Biochemist: How does the starting design, a 63-residue minibinder, sit on its target, an ABM domain-containing protein from Cyanobacteriota?

Target: MVIEWLKFKVPQEKWEQFIQRDQDVWTAGLKSFDGFLGKEIWVDPVENEVVMLIRWETREKWKSVPQSTIDELDAKMGDLQIAIAESREYQVRKFLH

Starting design: MRKYTLEDLRNLSFEELREIAEEYAELDEEFRPVFENAIRSGDDRALWDAVKQWARKNGLLLQ

In silico complex, binder last:
Amino acid sequence: MVIEWLKFKVPQEKWEQFIQRDQDVWTAGLKSFDGFLGKEIWVDPVENEVVMLIRWETREKWKSVPQSTIDELDAKMGDLQIAIAESREYQVRKFLH
Amino acid sequence: MRKYTLEDLRNLSFEELREIAEEYAELDEEFRPVFENAIRSGDDRALWDAVKQWARKNGLLLQ
Repeated sequence: MVIEWLKFKVPQEKWEQFIQRDQDVWTAGLKSFDGFLGKEIWVDPVENEVVMLIRWETREKWKSVPQSTIDELDAKMGDLQIAIAESREYQVRKFLH
Repeated sequence: MRKYTLEDLRNLSFEELREIAEEYAELDEEFRPVFENAIRSGDDRALWDAVKQWARKNGLLLQ
């Protein structure tokens, strides 16, 4: 299992709109792909950051998402397109439910 | 510098996007960490996003 970790710098007044649009667009669009296991969204209220942890079954299945899908989902974010400030991959060794 | 459409960027491989990002990182020290992070993470979405945003900011993204 691998984690796609994404950080966005999001002004406080846009947190809920951004998170809701992300759920309607990215989560909805990716959940039908083989290997999508789940997603968590975290907010850092001190730094005004939104962090997304996306769980994938394998790195291969994560990388199988077509670029055309990524482009389409990004475009559907519309006026709530926010730059990825940081991204990481984590390999999960132990997962507690 | 070369200009791109969104369709051009969509059709590039990770390695091709990495080459563009490395070129942009040499030109913009302030934005360089964003490119380096995206390359290091190996996240196709993050790398594509970084290249697109810099190109747009610098008038290199065609509509």

Structural biologist: Mostly through helices 3 and 4 and their connecting loop. Binder Arg45 lies against target Leu6, Trp26, Ile70 and Ile84, while binder Asp44 and Lys52 form salt bridges with target Lys63 and Asp74, respectively. All structures and binding changes here are computed, not measured.

Biochemist: With that as the baseline, what does the binder mutation Val34→Ile do?

Structural biologist: Val34, in helix 3, grazes target Ile84 and Ala85. Predicted affinity is essentially unchanged. Isoleucine makes no lasting contact, suggesting a peripheral position, although binder Leu12 and Phe14 now reach target Gln67. The baseline stays.

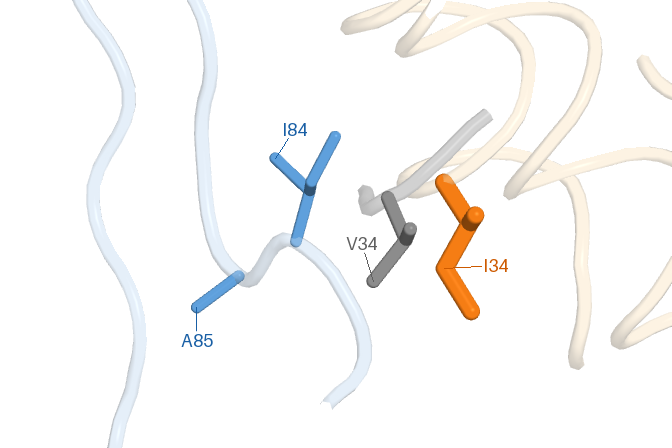
Val34→Ile, with the old side chain gray, the new one orange, and target Ile84 and Ala85 blue. In every panel, a dashed line is a polar contact in that particular model; only those that persist from model to model count as bonds in the text.

Biochemist: And Asp43→Asn with Arg45→Trp?

Structural biologist: The loop's Asp43 touches target Trp62 and the like-charged Glu4; Arg45, in helix 4, covers the hydrophobic patch around target Ile70. Predicted affinity decreases sharply. No reliable pose emerges, so neither mutation can be singled out.

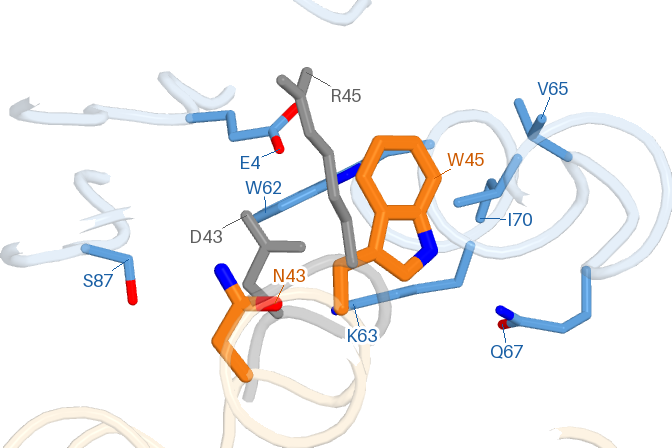
Asp43→Asn and Arg45→Trp near target Glu4, Trp62 and Ile70.

Biochemist: What about Ala46→Ile?

Structural biologist: Ala46, in helix 4, rests on target Ile84. Predicted affinity decreases. The pose is uncertain, but in these surroundings the branched side chain may fit awkwardly.

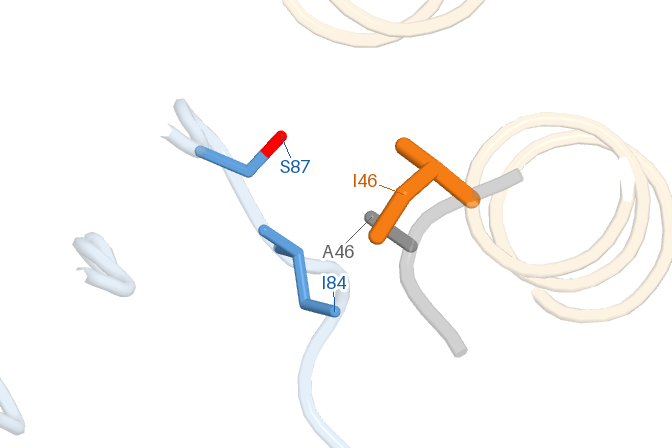
Ala46→Ile beside target Ile84 and Ser87.

Biochemist: Asp43→Glu together with Arg45→Glu?

Structural biologist: The original residues meet target Glu4 and the hydrophobic patch, respectively. There is a large decrease in predicted affinity, with no dependable pose. Extra negative charge near Glu4 may contribute.

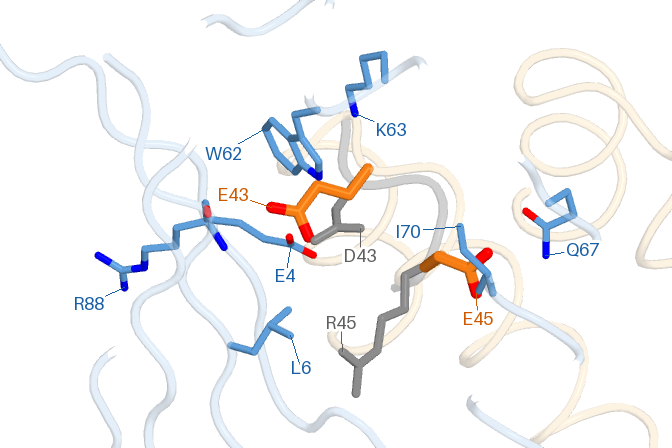
Asp43→Glu and Arg45→Glu overlaid on the baseline pose, near target Glu4 and Ile70.

Biochemist: How do Arg10→Leu and Trp48→Tyr fare?

Structural biologist: Arg10, in helix 1, touches target Gln67, Ser68 and Asp71; Trp48, in helix 4, touches target Gln67, Asp71 and Asp74. Predicted affinity decreases steeply. Placement is unclear, but losing a positive charge and a broad ring could both matter.

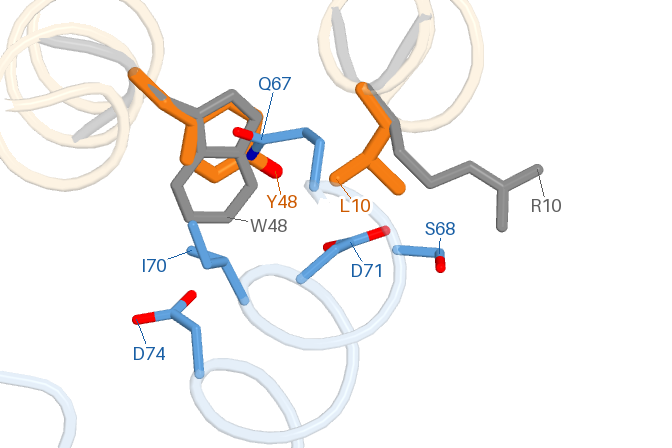
Arg10→Leu and Trp48→Tyr overlaid on the baseline pose, near target Gln67, Asp71 and Asp74.

Biochemist: What of Asp44→Tyr with Arg56→Gln?

Structural biologist: Both are in helix 4, where Asp44 pairs with target Lys63 and Arg56 brushes target Gln81. Predicted affinity decreases greatly. The complex is unresolved; tyrosine cannot keep the salt bridge, which may be part of the cost.

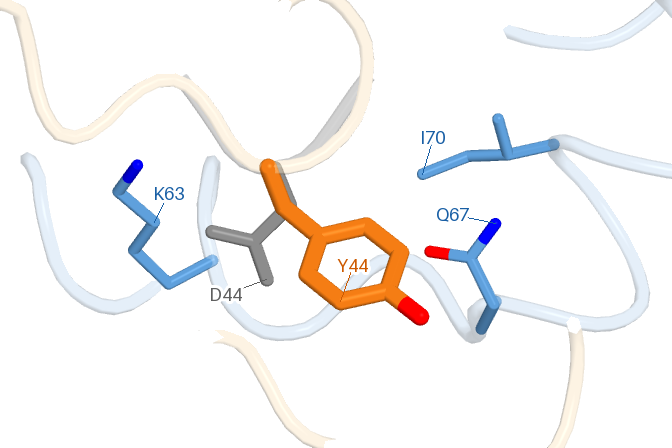
Asp44→Tyr overlaid on the baseline pose, near target Lys63.

Biochemist: And Asp49→Leu?

Structural biologist: Asp49, in helix 4, lies against target Ile84 and hydrogen-bonds to its backbone, close to the target's negative Asp74. Predicted affinity decreases, leaving no convincing pose. Leucine's side chain cannot hydrogen-bond, which may outweigh any relief from repulsion.

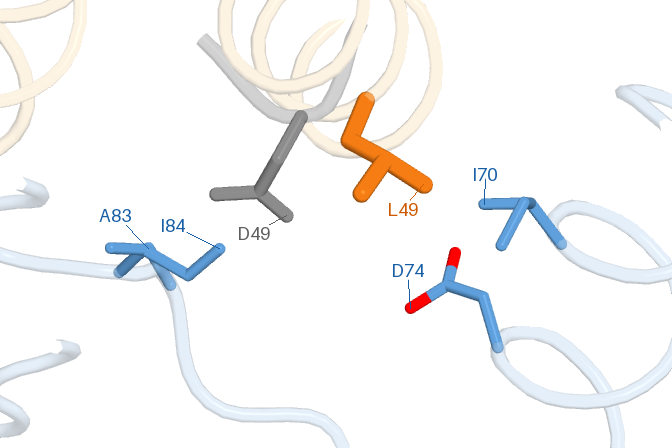
Asp49→Leu near target Asp74 and Ile84.

Biochemist: What about Asp49→Met?

Structural biologist: This replaces the same partner of target Ile84, and predicted affinity again decreases. The geometry is uncertain, but methionine's flexibility offers no rescue, suggesting that polarity matters here.

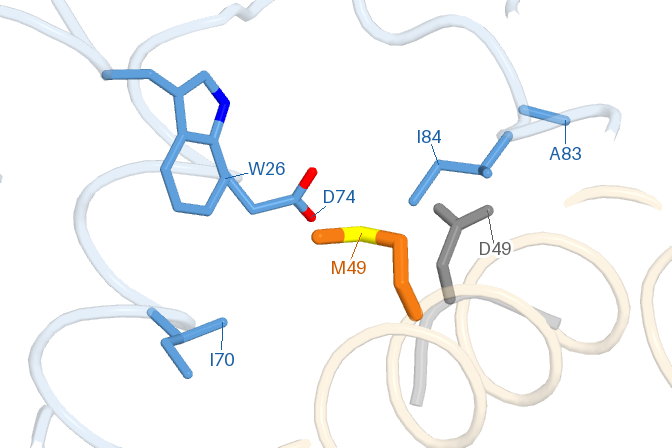
Asp49→Met near target Asp74 and Ile84.

Biochemist: And Val34→Leu?

Structural biologist: Valine only skims target Ile84 and Ala85. Predicted affinity holds about level. Leucine skims them too, as befits a peripheral site. Binder Leu12 and Phe14 gain contacts, while Trp48 loses target Asp74. The baseline keeps valine.

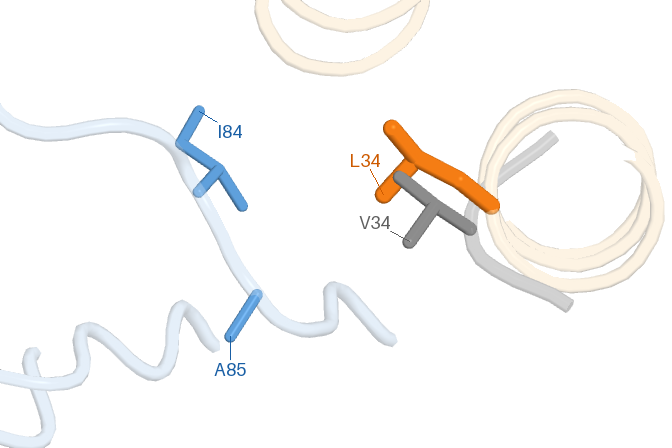
Val34→Leu beside target Ile84 and Ala85.

Biochemist: What does Asp43→Glu do alone?

Structural biologist: Aspartate sits against target Glu4 and Trp62. Predicted affinity decreases sharply, without a trustworthy pose. Since the charge is the same, the extra length probably suits this spot poorly.

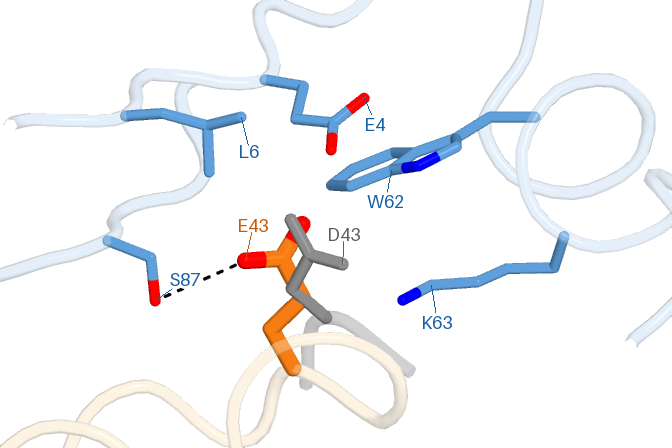
Asp43→Glu near target Glu4, Trp62 and Lys63.

Biochemist: Asp43→Leu with Arg45→Trp?

Structural biologist: These alter the contacts with target Glu4, Trp62 and the hydrophobic patch. The design shows a large decrease in predicted affinity. Its placement is unsettled, but added hydrophobicity apparently isn't enough for this surface.

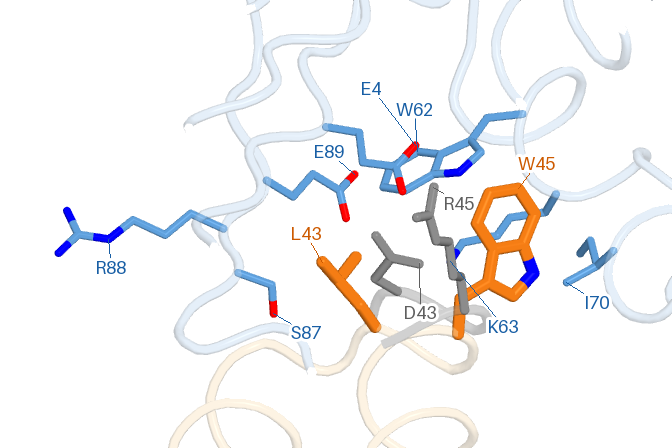
Asp43→Leu and Arg45→Trp near target Glu4, Trp62 and Ile70.

Biochemist: And Asn37→His with Arg45→Trp?

Structural biologist: Asn37, in helix 3, touches target Glu86 and hydrogen-bonds to target Ser87; Arg45 covers the patch. Predicted affinity decreases markedly. There are no reliable new contacts to explain why.

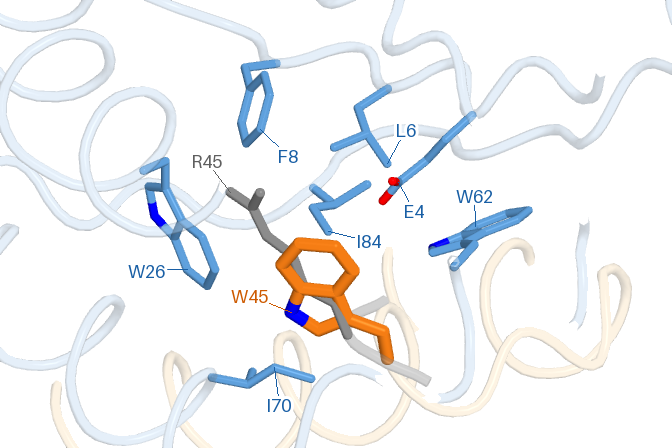
Arg45→Trp among target Leu6, Trp26, Ile70 and Ile84.

Biochemist: How about Ser41→His and Gly42→Asp?

Structural biologist: Ser41, ending helix 3, hydrogen-bonds to target Ser87, and the loop backbone at Gly42 bonds to target Lys63. Predicted affinity decreases heavily. No clear pose results; perhaps this turn needs small residues.

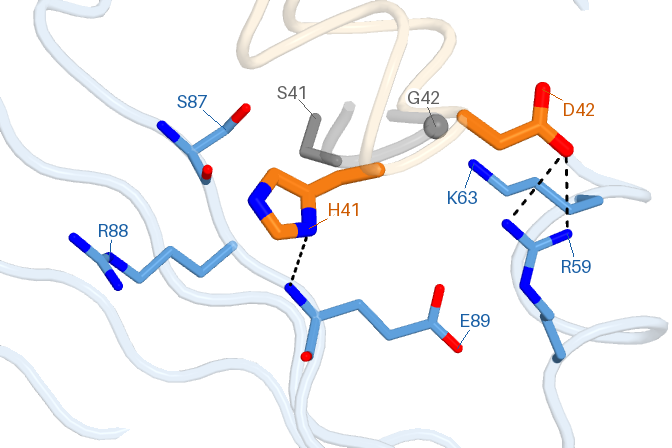
Ser41→His and Gly42→Asp near target Lys63, Ser87 and Arg88.

Biochemist: And Gln53→His?

Structural biologist: Gln53, in helix 4, leans on target Ala83. Predicted affinity increases. Histidine touches both Ala83 and target Gln81, binder Lys52 and Arg56 gain hydrogen bonds to Gln81, and binder Trp48 reaches target Ile70. The flat ring may seat the helix more snugly. This design becomes the baseline.

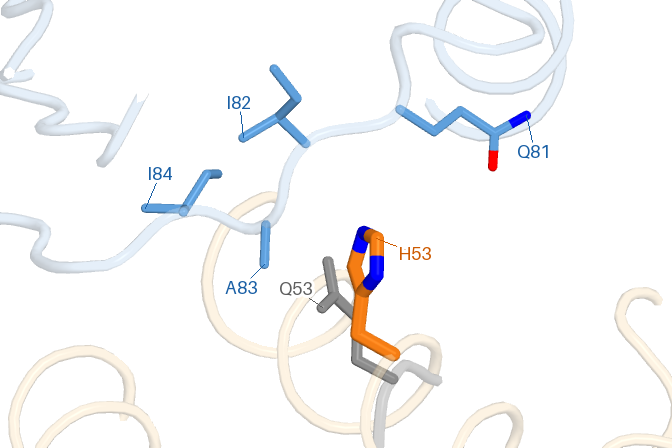
Gln53→His beside target Gln81 and Ala83.

Biochemist: What about Arg45→Trp with His53→Ile?

Structural biologist: Arg45 lies on the patch, and His53 on target Gln81 and Ala83. Predicted affinity decreases greatly, and the pose is indeterminate. Every design containing Trp45 fares poorly, which casts suspicion on it, though none isolates it.

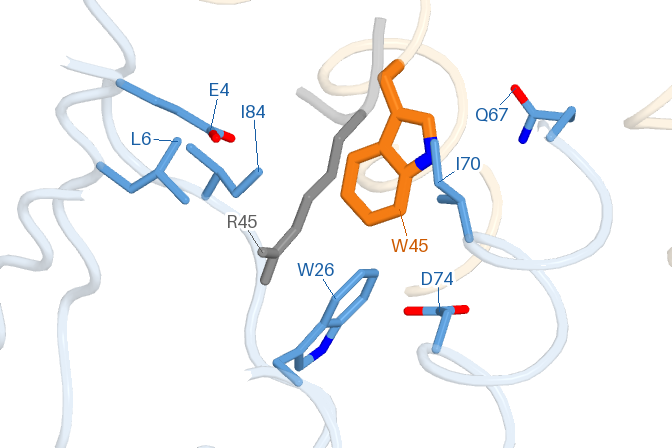
Arg45→Trp near target Leu6, Trp26 and Ile70.

Biochemist: Asn37→Arg with Lys52→Asn?

Structural biologist: Asn37 touches target Glu86; Lys52, in helix 4, pairs with target Asp74 and bonds to target Gln81. A steep decrease in predicted affinity follows. The arrangement is uncertain, but short, neutral asparagine cannot supply the salt bridge, a plausible contributor.

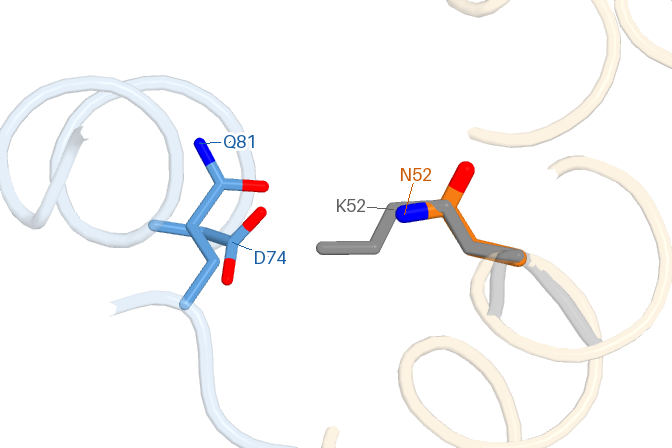
Lys52→Asn overlaid on the baseline pose, near target Asp74 and Gln81.

Biochemist: And Ala46→Trp with Asp49→Tyr?

Structural biologist: Both original residues contact target Ile84. Predicted affinity decreases sharply, with no settled pose. Two bulky rings may crowd the site, and aspartate's hydrogen bond is presumably lost.

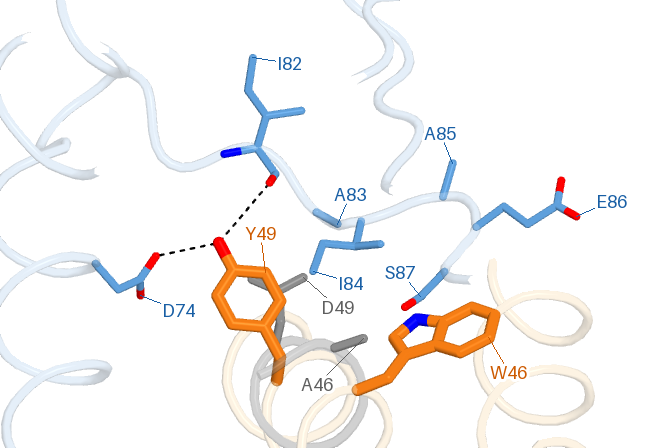
Ala46→Trp and Asp49→Tyr near target Asp74, Ile84 and Ser87.

Biochemist: What about Phe31→Trp with Ala46→Ile?

Structural biologist: Phe31, in helix 3, has no persistent target contact, while Ala46 rests on target Ile84. Predicted affinity increases greatly. Trp31 reaches target Ala83, Ile46 meets target Ser87, and the binder shifts. Its Asp43 now forms a salt bridge with target Lys63, and its Arg45 hydrogen-bonds to the target's Gln67 and Val65 backbone. In exchange, binder Ser41 leaves Ser87, and binder Arg10 leaves target Ser68.

Ala46→Ile alone decreases predicted affinity in the starting design, so Trp31, His53 or both may allow a pose that accommodates it. Both new mutations join the baseline.

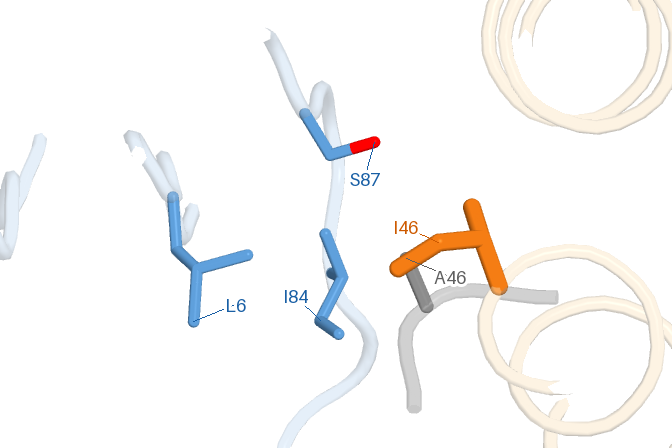
Ala46→Ile near target Leu6, Ile84 and Ser87.

Biochemist: Which design ranks highest overall?

Structural biologist: The one carrying Phe31→Trp, Ala46→Ile and Gln53→His. Its interface is confidently modelled, and its predicted affinity is far above the starting design's.

Final design: MRKYTLEDLRNLSFEELREIAEEYAELDEEWRPVFENAIRSGDDRILWDAVKHWARKNGLLLQ

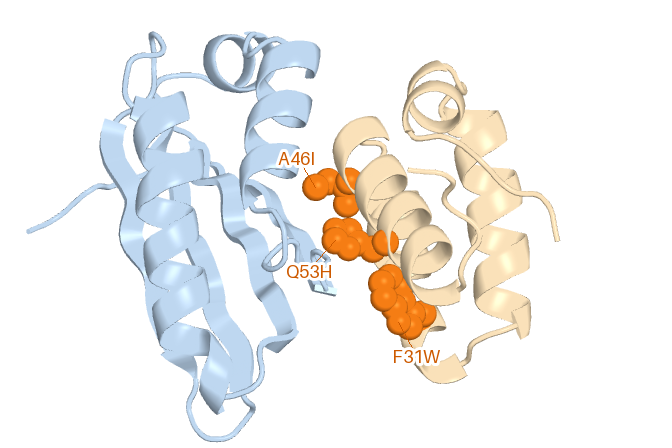
The final complex, with the target pale blue, the binder pale orange, and the mutated side chains Trp31, Ile46 and His53 as orange spheres.

Biochemist: So what does this target want from a binder?

Structural biologist: The predictions favor close packing along target residues 81 to 87: rings at binder positions 31 and 53 against Ala83 and, in their company, isoleucine at 46 against Ser87. They also favor short polar side chains, binder Asn37 and Asp49, that hydrogen-bond to that stretch's backbone, with binder Arg56 bonding to target Gln81.

Elsewhere they favor complementary charges, with binder Arg10, Asp43 and Lys52 facing target Asp71, Lys63 and Asp74, respectively. Arginine at binder position 45 supplies both packing and hydrogen bonds.

Within the binder, they disfavor lengthening Asp43 or making Asp49 hydrophobic. Replacing Arg45, enlarging Ser41 and Gly42, and removing salt bridges also look risky, though that evidence comes only from paired mutations. At position 34, valine, isoleucine and leucine serve about equally well.